Tuning a minibinder against NfuA

The starting design is a 94-residue helical minibinder that lays its third helix across helices of its target, the Fe-S cluster biogenesis protein NfuA from Actinomycetes.

Target sequence: MGEPAARARPVGASARRLEDAEATDRVERAESAGPADGVAERLDDVEVADLVGRVEAELSALESMPGATAARALDAVALLTRVYGEALARIVDRVAGDRAVAGELAADELVGHLLVLHGVHPEPLPQRVARALDRLRPLLGGGEARLEGVEGGIARVRLSGTHGCGTRPLEDAVRDAVLATAPELSRVDLRSGEPAFVPVEALLSRPSAAP

Starting binder: DERRFLRALDDDDDDDDLAREARRLYRRADRLERRFLAARRRAGRGRDGRRAYERAKLRLFLSGLRFSLAFRGSRSLRRARFYFAAHFLRPFLR

Predicted structure:
Amino acid sequence: MGEPAARARPVGASARRLEDAEATDRVERAESAGPADGVAERLDDVEVADLVGRVEAELSALESMPGATAARALDAVALLTRVYGEALARIVDRVAGDRAVAGELAADELVGHLLVLHGVHPEPLPQRVARALDRLRPLLGGGEARLEGVEGGIARVRLSGTHGCGTRPLEDAVRDAVLATAPELSRVDLRSGEPAFVPVEALLSRPSAAP
Amino acid sequence: DERRFLRALDDDDDDDDLAREARRLYRRADRLERRFLAARRRAGRGRDGRRAYERAKLRLFLSGLRFSLAFRGSRSLRRARFYFAAHFLRPFLR
Repeated sequence: MGEPAARARPVGASARRLEDAEATDRVERAESAGPADGVAERLDDVEVADLVGRVEAELSALESMPGATAARALDAVALLTRVYGEALARIVDRVAGDRAVAGELAADELVGHLLVLHGVHPEPLPQRVARALDRLRPLLGGGEARLEGVEGGIARVRLSGTHGCGTRPLEDAVRDAVLATAPELSRVDLRSGEPAFVPVEALLSRPSAAP
Repeated sequence: DERRFLRALDDDDDDDDLAREARRLYRRADRLERRFLAARRRAGRGRDGRRAYERAKLRLFLSGLRFSLAFRGSRSLRRARFYFAAHFLRPFLR
């Protein structure tokens, strides 16, 4: 269901502006771009959050009901979720060769969450870790957390410029953030302080050709 | 983790209504996480165990998704959103 043809629809367009604090241009234009013949009505993030809340309420109601009918309804919802999960997996397969498109899908708040739910997130492990570390930047107080490498299921991360005090909570936050986005890792090795003499050790960790 | 979330709420903004809603959703997600972890332990116990696991997984996911979308545009809750996501989405990535 698209918007009516009127290009200046103050009532419809104004209902969506309450949530948009980040957008520099308040891009409501796509919803008001003219009539959409037979196209499903699009929902913005606030409207999706409201719909999710209604789904939660209905699931809670069903779970509080005794009897086989409510149990069947809950099972039907779970099965439908699996069908859409397979559809998402097939979409990811078709875009896997285009890193820009795959990145745009992963960056969308709704789509990205669904990709995580269904285990089909398209972003490679190093990119996921790098993005998670970038999100931590406000916590670092001018410092930096940098991925140095991933080998054998272990991510090596260096913290620098953190200025010394109270580092345990910061280290835990870094470790948690990396593992949250990259669960295939077995652990995260954190190194603190300024890297004065790391290059030799990094060279020694490569397979040796000498023997 | 709840302490990190609550501290982030206090540090990020003084909007009492927004922080109150975020706390409410965090407590809801915390209850759903406990339920999910219990169901995951039972997931290998045949069809009924797998069904309970899938239901609990969906419930925790919806709670996290709602939080993320509802506060997406709020810079005042940016750090709290991060701690919420890091805590409640990690179980789904395995």

Along that helix, the binder's Phe61, Leu62, Leu65 and Leu69 cover a largely nonpolar patch that includes target Val48, Val52, Leu110 and Leu114. Binder arginines form salt bridges around it, to target Asp45, Glu56, Glu63, Asp75 and Glu109, while helix 4 rests against target His113 and Val116.

All structures here, and all verdicts on binding, are computed rather than measured. Each mutant is made from the best design so far and compared with it. Residues belong to the binder unless marked as the target's.

1. Q: Would you expect Arg4 to Ala and Arg75 to Lys to help this binder engage the target? A: No, predicted engagement seems unaffected. Position 4 in helix 1 and position 75 in a loop make no lasting contact with the target before or after, which fits the neutral result. The starting design stays.

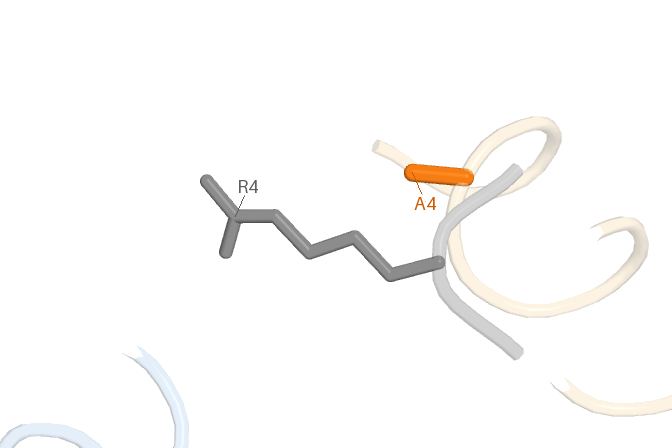
Arg4 to Ala, with the old side chain gray and the new one orange; target residues, blue in other close-ups, are too distant to draw. These views use one predicted model apiece and draw its polar contacts as dashes; the text counts only contacts that most of the models share.

2. Q: Suppose Arg72 to Ala were introduced. What would happen to binding? A: It is predicted to improve. This loop residue gives up a salt bridge with target Asp45, and the alanine nestles against target Asp45 and Glu109. Nearby, Leu69 gains contact with target Leu110, although Lys57 slips off target Leu117. A small side chain may let the end of helix 3 seat more snugly. This becomes the best design so far.

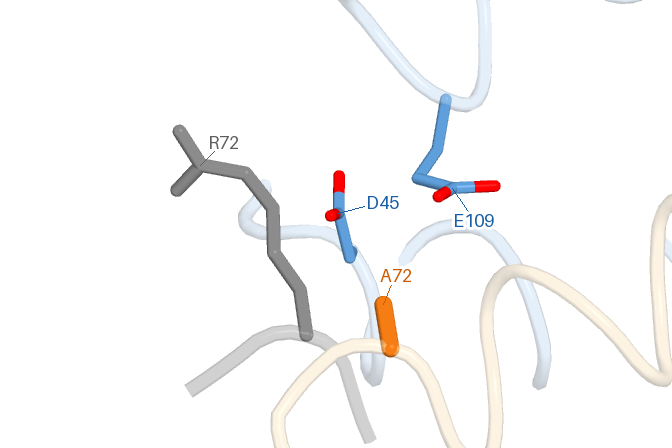
Arg72 to Ala, beside target Asp45 and Glu109.

3. Q: Is binding diminished in the mutant with Arg51 to Tyr, Arg55 to Leu and Leu69 to Ile? A: Yes, predicted binding is greatly diminished. All three sit in helix 3. Tyrosine and leucine find packing around target Ala78, but neither can replace the arginines' salt bridges to target Asp75. Ile69 keeps most of leucine's neighbors, losing target Glu109. The missing charge pairs are a plausible cause, though no substitution is tested alone. None is kept.

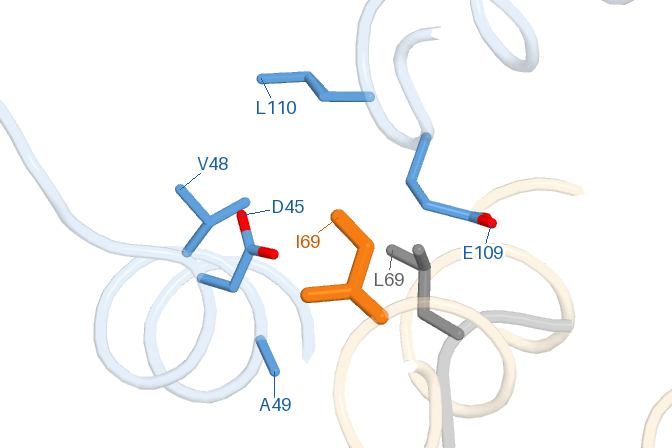
Leu69 to Ile, among target Asp45, Val48, Ala49, Glu109 and Leu110.

4. Q: Would Arg59 to Gly, Ser68 to Thr and Arg94 to His disrupt binding? A: Yes, modelled binding is severely disrupted. Arg59 lies against target Leu59, hydrogen-bonds to target Ser60 and pairs with target Glu63. Glycine does none of this and may also loosen helix 3. Thr68 loses serine's hydrogen bond to target His113, while the terminal His94 gives up only a faint contact. The loss at 59 looks the likeliest cause, and the mutant is dropped.

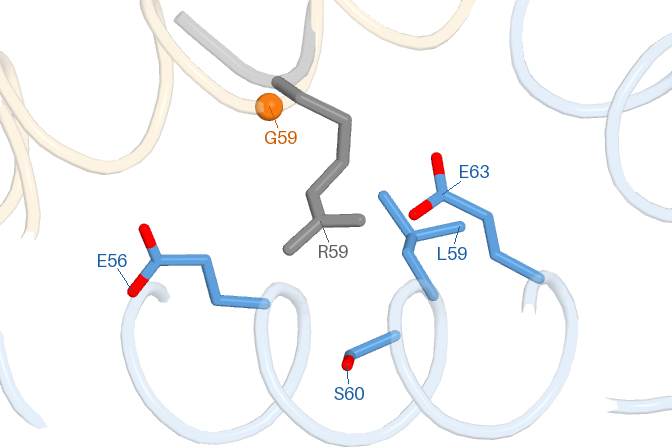
Arg59 to Gly, with target Glu56, Leu59, Ser60 and Glu63.

5. Q: Does the mutant with Arg51 to Glu and Arg66 to Ile lose or gain affinity? A: It loses a great deal of predicted affinity. Glu51 no longer contacts target Asp75, whose negative charge it now shares. Ile66 still meets target Val52 but cannot form a salt bridge with target Glu56. Removing positive charge opposite this acidic surface probably explains the drop. Both arginines stay.

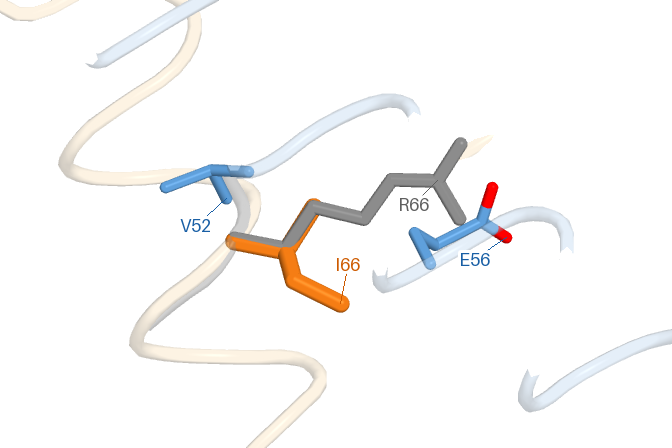
Arg66 to Ile, next to target Val52 and Glu56.

6. Q: Would you expect Leu58 to Tyr and Arg59 to Glu to help engagement? A: No, they are predicted to hinder it badly. The mutant cannot be placed reliably on the target, so its contacts are unknown. Glutamate could be repelled by target Glu63, the old partner of Arg59, and tyrosine might crowd a spot where Leu58 only grazes target Leu59, Val77 and Thr81. Neither is kept.

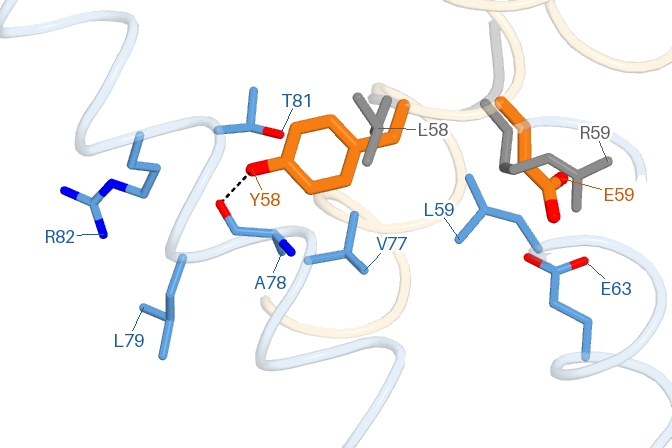
Arg59 to Glu and Leu58 to Tyr, with target residues including Leu59, Glu63, Val77 and Thr81.

7. Q: Suppose Leu65 to Ser were introduced. What would happen to binding? A: Little change is predicted. In helix 3, serine keeps contact with target His113 but loses target Val52 and Leu110. Meanwhile, Phe82 and Tyr83 reach target Leu139 and Lys57 regains target Leu117, which may offset the lost hydrophobic packing. The best design so far retains Leu65.

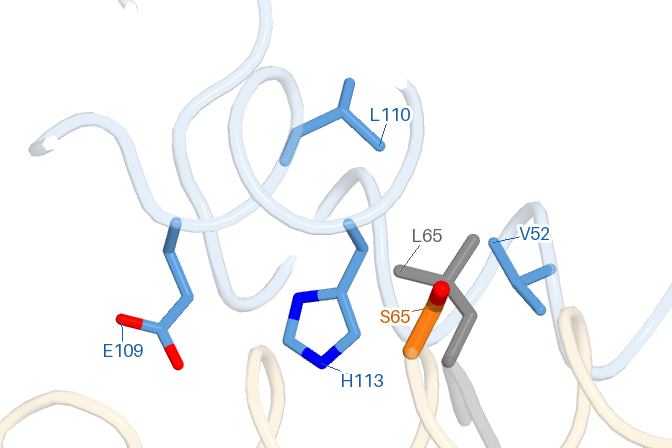
Leu65 to Ser, with target Val52, Glu109, Leu110 and His113.

8. Q: Is binding diminished with Ser63 to Ala, Ala72 to Ser and Leu89 to Glu? A: No, predicted binding is enhanced. Ser72 preserves alanine's packing and adds a hydrogen bond to target Asp45. Position 63 still only brushes target Glu56. The binder shifts, with position 89 in helix 4 moving from target His113 to Ala180 and Leu93 leaving target Val116. The new hydrogen bond is an appealing explanation, but its effect is not isolated. All three substitutions carry forward.

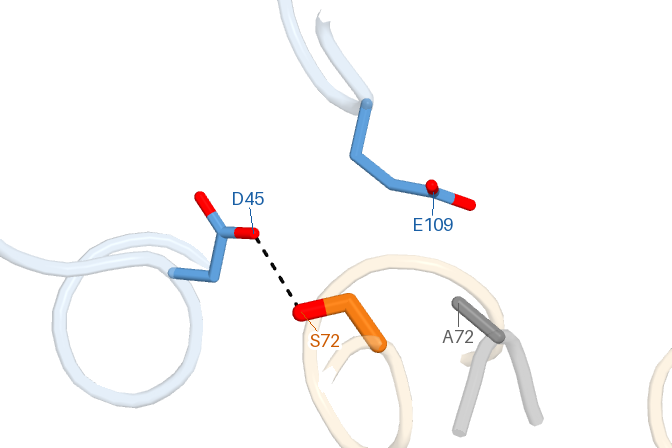
Ala72 to Ser, beside target Asp45 and Glu109.

9. Q: Would Ala70 to Arg, Glu89 to Leu and Leu93 to Phe disrupt binding? A: No, computed binding looks undisturbed. Position 70 remains at the fringe, and Leu89 only skims target His113 and Ala180. In helix 4, Phe93 trades target Leu179 and Ala180 for Val116, Thr181 and Pro183, while Arg4 pairs with target Asp176. Gains and losses seem to cancel, and the mutant is not adopted.

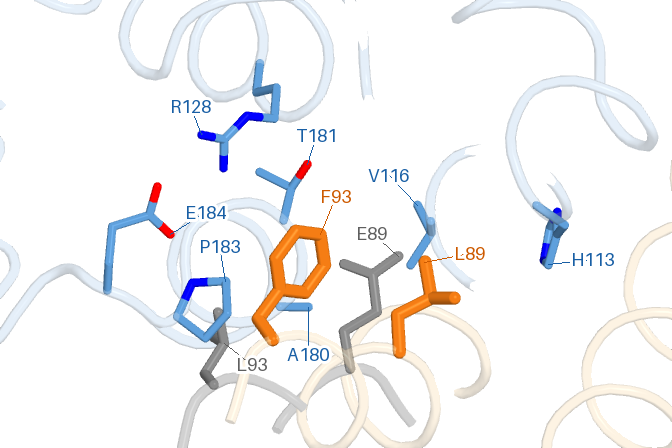
Leu93 to Phe and Glu89 to Leu, with target residues including His113, Val116, Ala180 and Pro183.

10. Q: Does combining Arg28 to Glu, Leu62 to Phe and Glu89 to Asp lose or gain affinity? A: It loses predicted affinity. In helix 2, Glu28 puts a negative charge beside target Glu56, where arginine made a salt bridge. Phe62 leaves target Val52 for Val55 and Leu59, and Asp89 moves to target Val116. In the shifted pose, Phe61 and Leu65 lose target His113. Repulsion and extra bulk could both contribute, and nothing is kept.

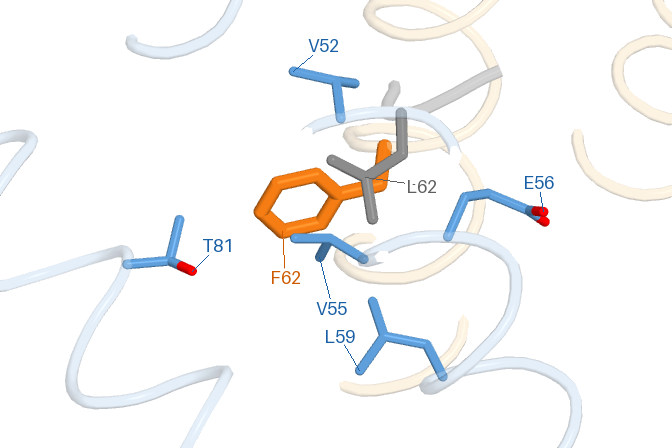
Leu62 to Phe, among target Val52, Val55, Glu56, Leu59 and Thr81.

11. Q: Would you expect Leu37 to Val to help engagement? A: No, modelled engagement is about the same. This helix 2 position has no stable contact with the target as either residue, so shortening it probably matters little to the interface. Leu37 stays.

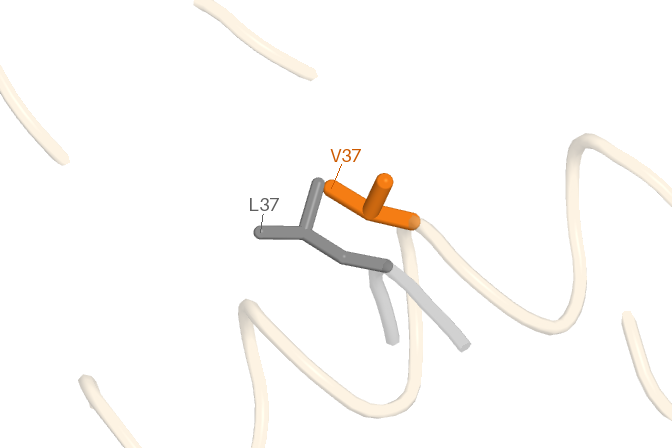
Leu37 to Val, with no target residue near enough to draw.

12. Q: Suppose Arg66 to Leu, Arg78 to Met and Leu93 to Arg were introduced. What would happen? A: Binding is predicted to weaken sharply. Leu66 keeps only target Gly53, losing target Val52 and the salt bridge to target Glu56. In helix 4, Met78 settles on target Pro138 and Leu139, and Arg93 pairs with target Asp176. But the binder shifts, and Leu62, Leu69 and Ser72 all shed packing. Losses around helix 3 may outweigh the gains, even with Arg59 now reaching target Glu56. The mutant is dropped.

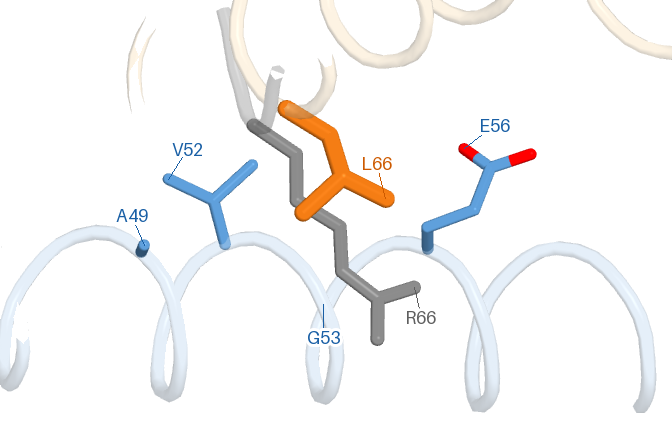
Arg66 to Leu, with target Ala49, Val52, Gly53 and Glu56.

13. Q: Is binding diminished in the Leu32 to Tyr mutant? A: No, predicted binding is essentially unchanged. This helix 2 residue goes from grazing target Glu56 to grazing target Ser60. The pose shifts and adds hydrogen bonds from Arg59 and the Ala63 backbone to target Glu56, yet the contacts do not explain why no benefit follows. Leu32 stays.

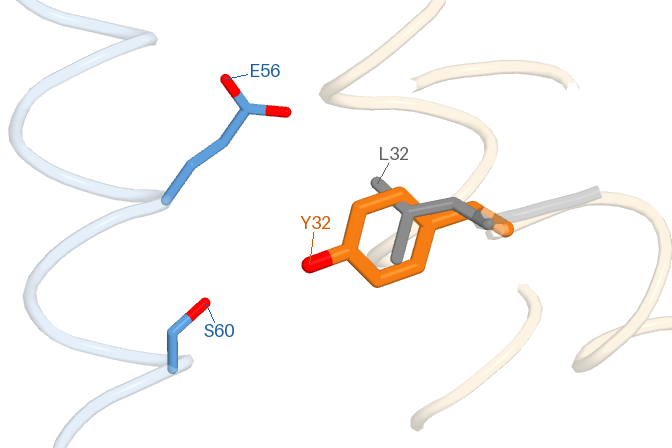
Leu32 to Tyr, near target Glu56 and Ser60.

14. Q: Would Leu62 to Ala, Ser68 to Glu and Tyr83 to Phe disrupt binding? A: Yes, binding is expected to weaken. Ala62 no longer reaches target Val52. Glu68 loses the hydrogen bond to target His113 and the contact with target Glu109, which may repel it. Phe83 comes away from target Leu139 as the pose shifts. Any of these losses could matter, and none of the substitutions is kept.

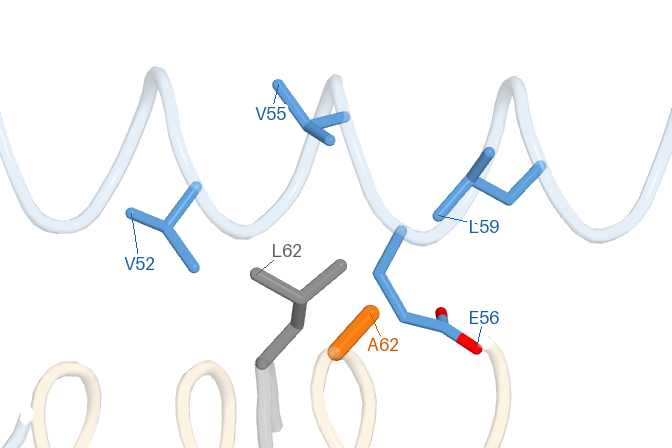
Leu62 to Ala, with target Val52, Val55, Glu56 and Leu59.

15. Q: Does the mutant with Arg28 to Ala and Ser72 to Arg lose or gain affinity? A: Predicted affinity falls steeply. Ala28 forfeits the salt bridge to target Glu56. Arg72 recovers its bridge to target Asp45, but the binder shifts and Leu69 loses target Leu110, the contact gained when position 72 first became small. Both substitutions plausibly cost something, and the mutant is set aside.

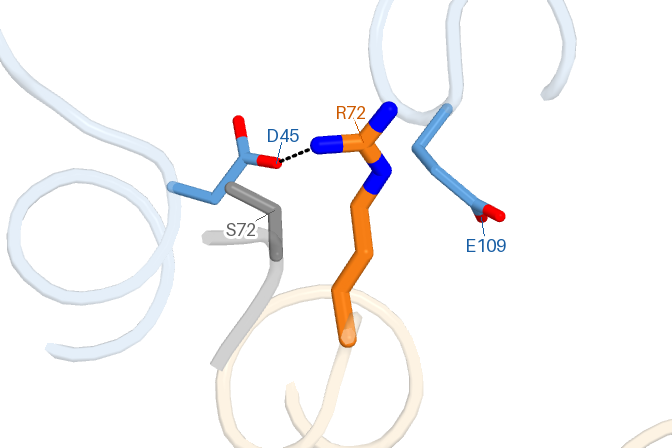
Ser72 to Arg, beside target Asp45 and Glu109.

16. Q: Would you expect Ala70 to Lys, Ser72 to Arg and Leu93 to Phe to help engagement? A: No, they are predicted to hinder it. Lys70 stays peripheral, Phe93 lies against target Val116, Ala180 and Pro183, and Arg72 bridges to target Asp45 and Glu109. These contacts alone do not explain the decline. Since mutant 9 tolerates Phe93 and a positive charge at 70, suspicion falls on the bulk of Arg72. Nothing carries forward.

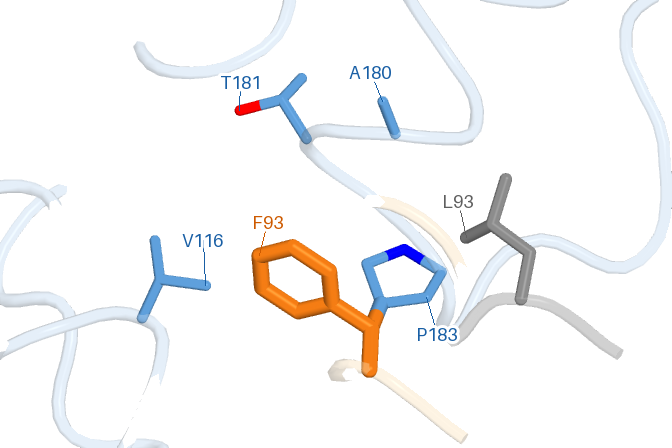
Leu93 to Phe, with target Val116, Ala180, Thr181 and Pro183.

17. Q: Suppose Arg75 to Asp and Phe92 to Ile were introduced. What would happen to binding? A: It is predicted to improve. Neither loop position 75 nor position 92 in helix 4 holds a steady contact with the target, before or after. The binder shifts, however, bringing Arg4 against target Asp172 and into a salt bridge with target Asp176, and Arg79 onto target Ala173. The benefit seems indirect and cannot be assigned to either substitution. Both are kept.

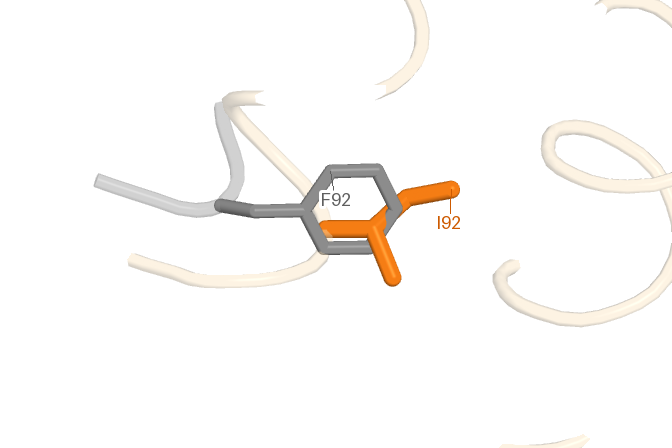
Phe92 to Ile, with no target residue near enough to draw.

Mutant 17 is the best design overall, with a confidently modelled interface and far better predicted binding than the start. It carries Ser63 to Ala, Arg72 to Ser, Arg75 to Asp, Leu89 to Glu and Phe92 to Ile.

Final binder: DERRFLRALDDDDDDDDLAREARRLYRRADRLERRFLAARRRAGRGRDGRRAYERAKLRLFLAGLRFSLAFSGSDSLRRARFYFAAHFERPILR

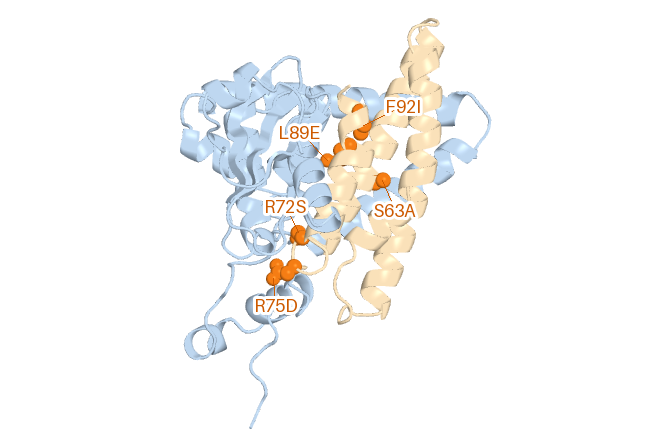
The final complex, with the target pale blue, the binder pale orange and side chains that differ from the start as orange spheres.

So what does this target want? The predictions favor positive side chains facing its acidic residues: Arg28 and Arg59 at target Glu56, Arg35 and Arg59 at target Glu63, and Arg51 and Arg55 at target Asp75. They also favor keeping Arg66, which ends up lying along target Val52 and Gly53. Every mutant replacing arginine at 28, 51, 55, 59 or 66 fares worse, though always alongside other substitutions.

On the nonpolar patch, the favored design keeps Phe61, Leu62 and Leu69, while position 65 tolerates serine. Position 72 does best with a small residue, alanine or serine, even though arginine offers a salt bridge there. Helix 4 extends the interface, with Phe82 on target Leu136 and Ala177 and Leu93 on target Val116 and Pro183, and Arg4 and Arg7 of helix 1 meet the acidic patch at target Asp172 and Asp176.

The predictions argue against a long side chain at 72 and, more tentatively, against acidic residues at 28, 51, 59 or 68, a much larger or smaller residue at 62, and trading the arginines of helix 3 for hydrophobic packing.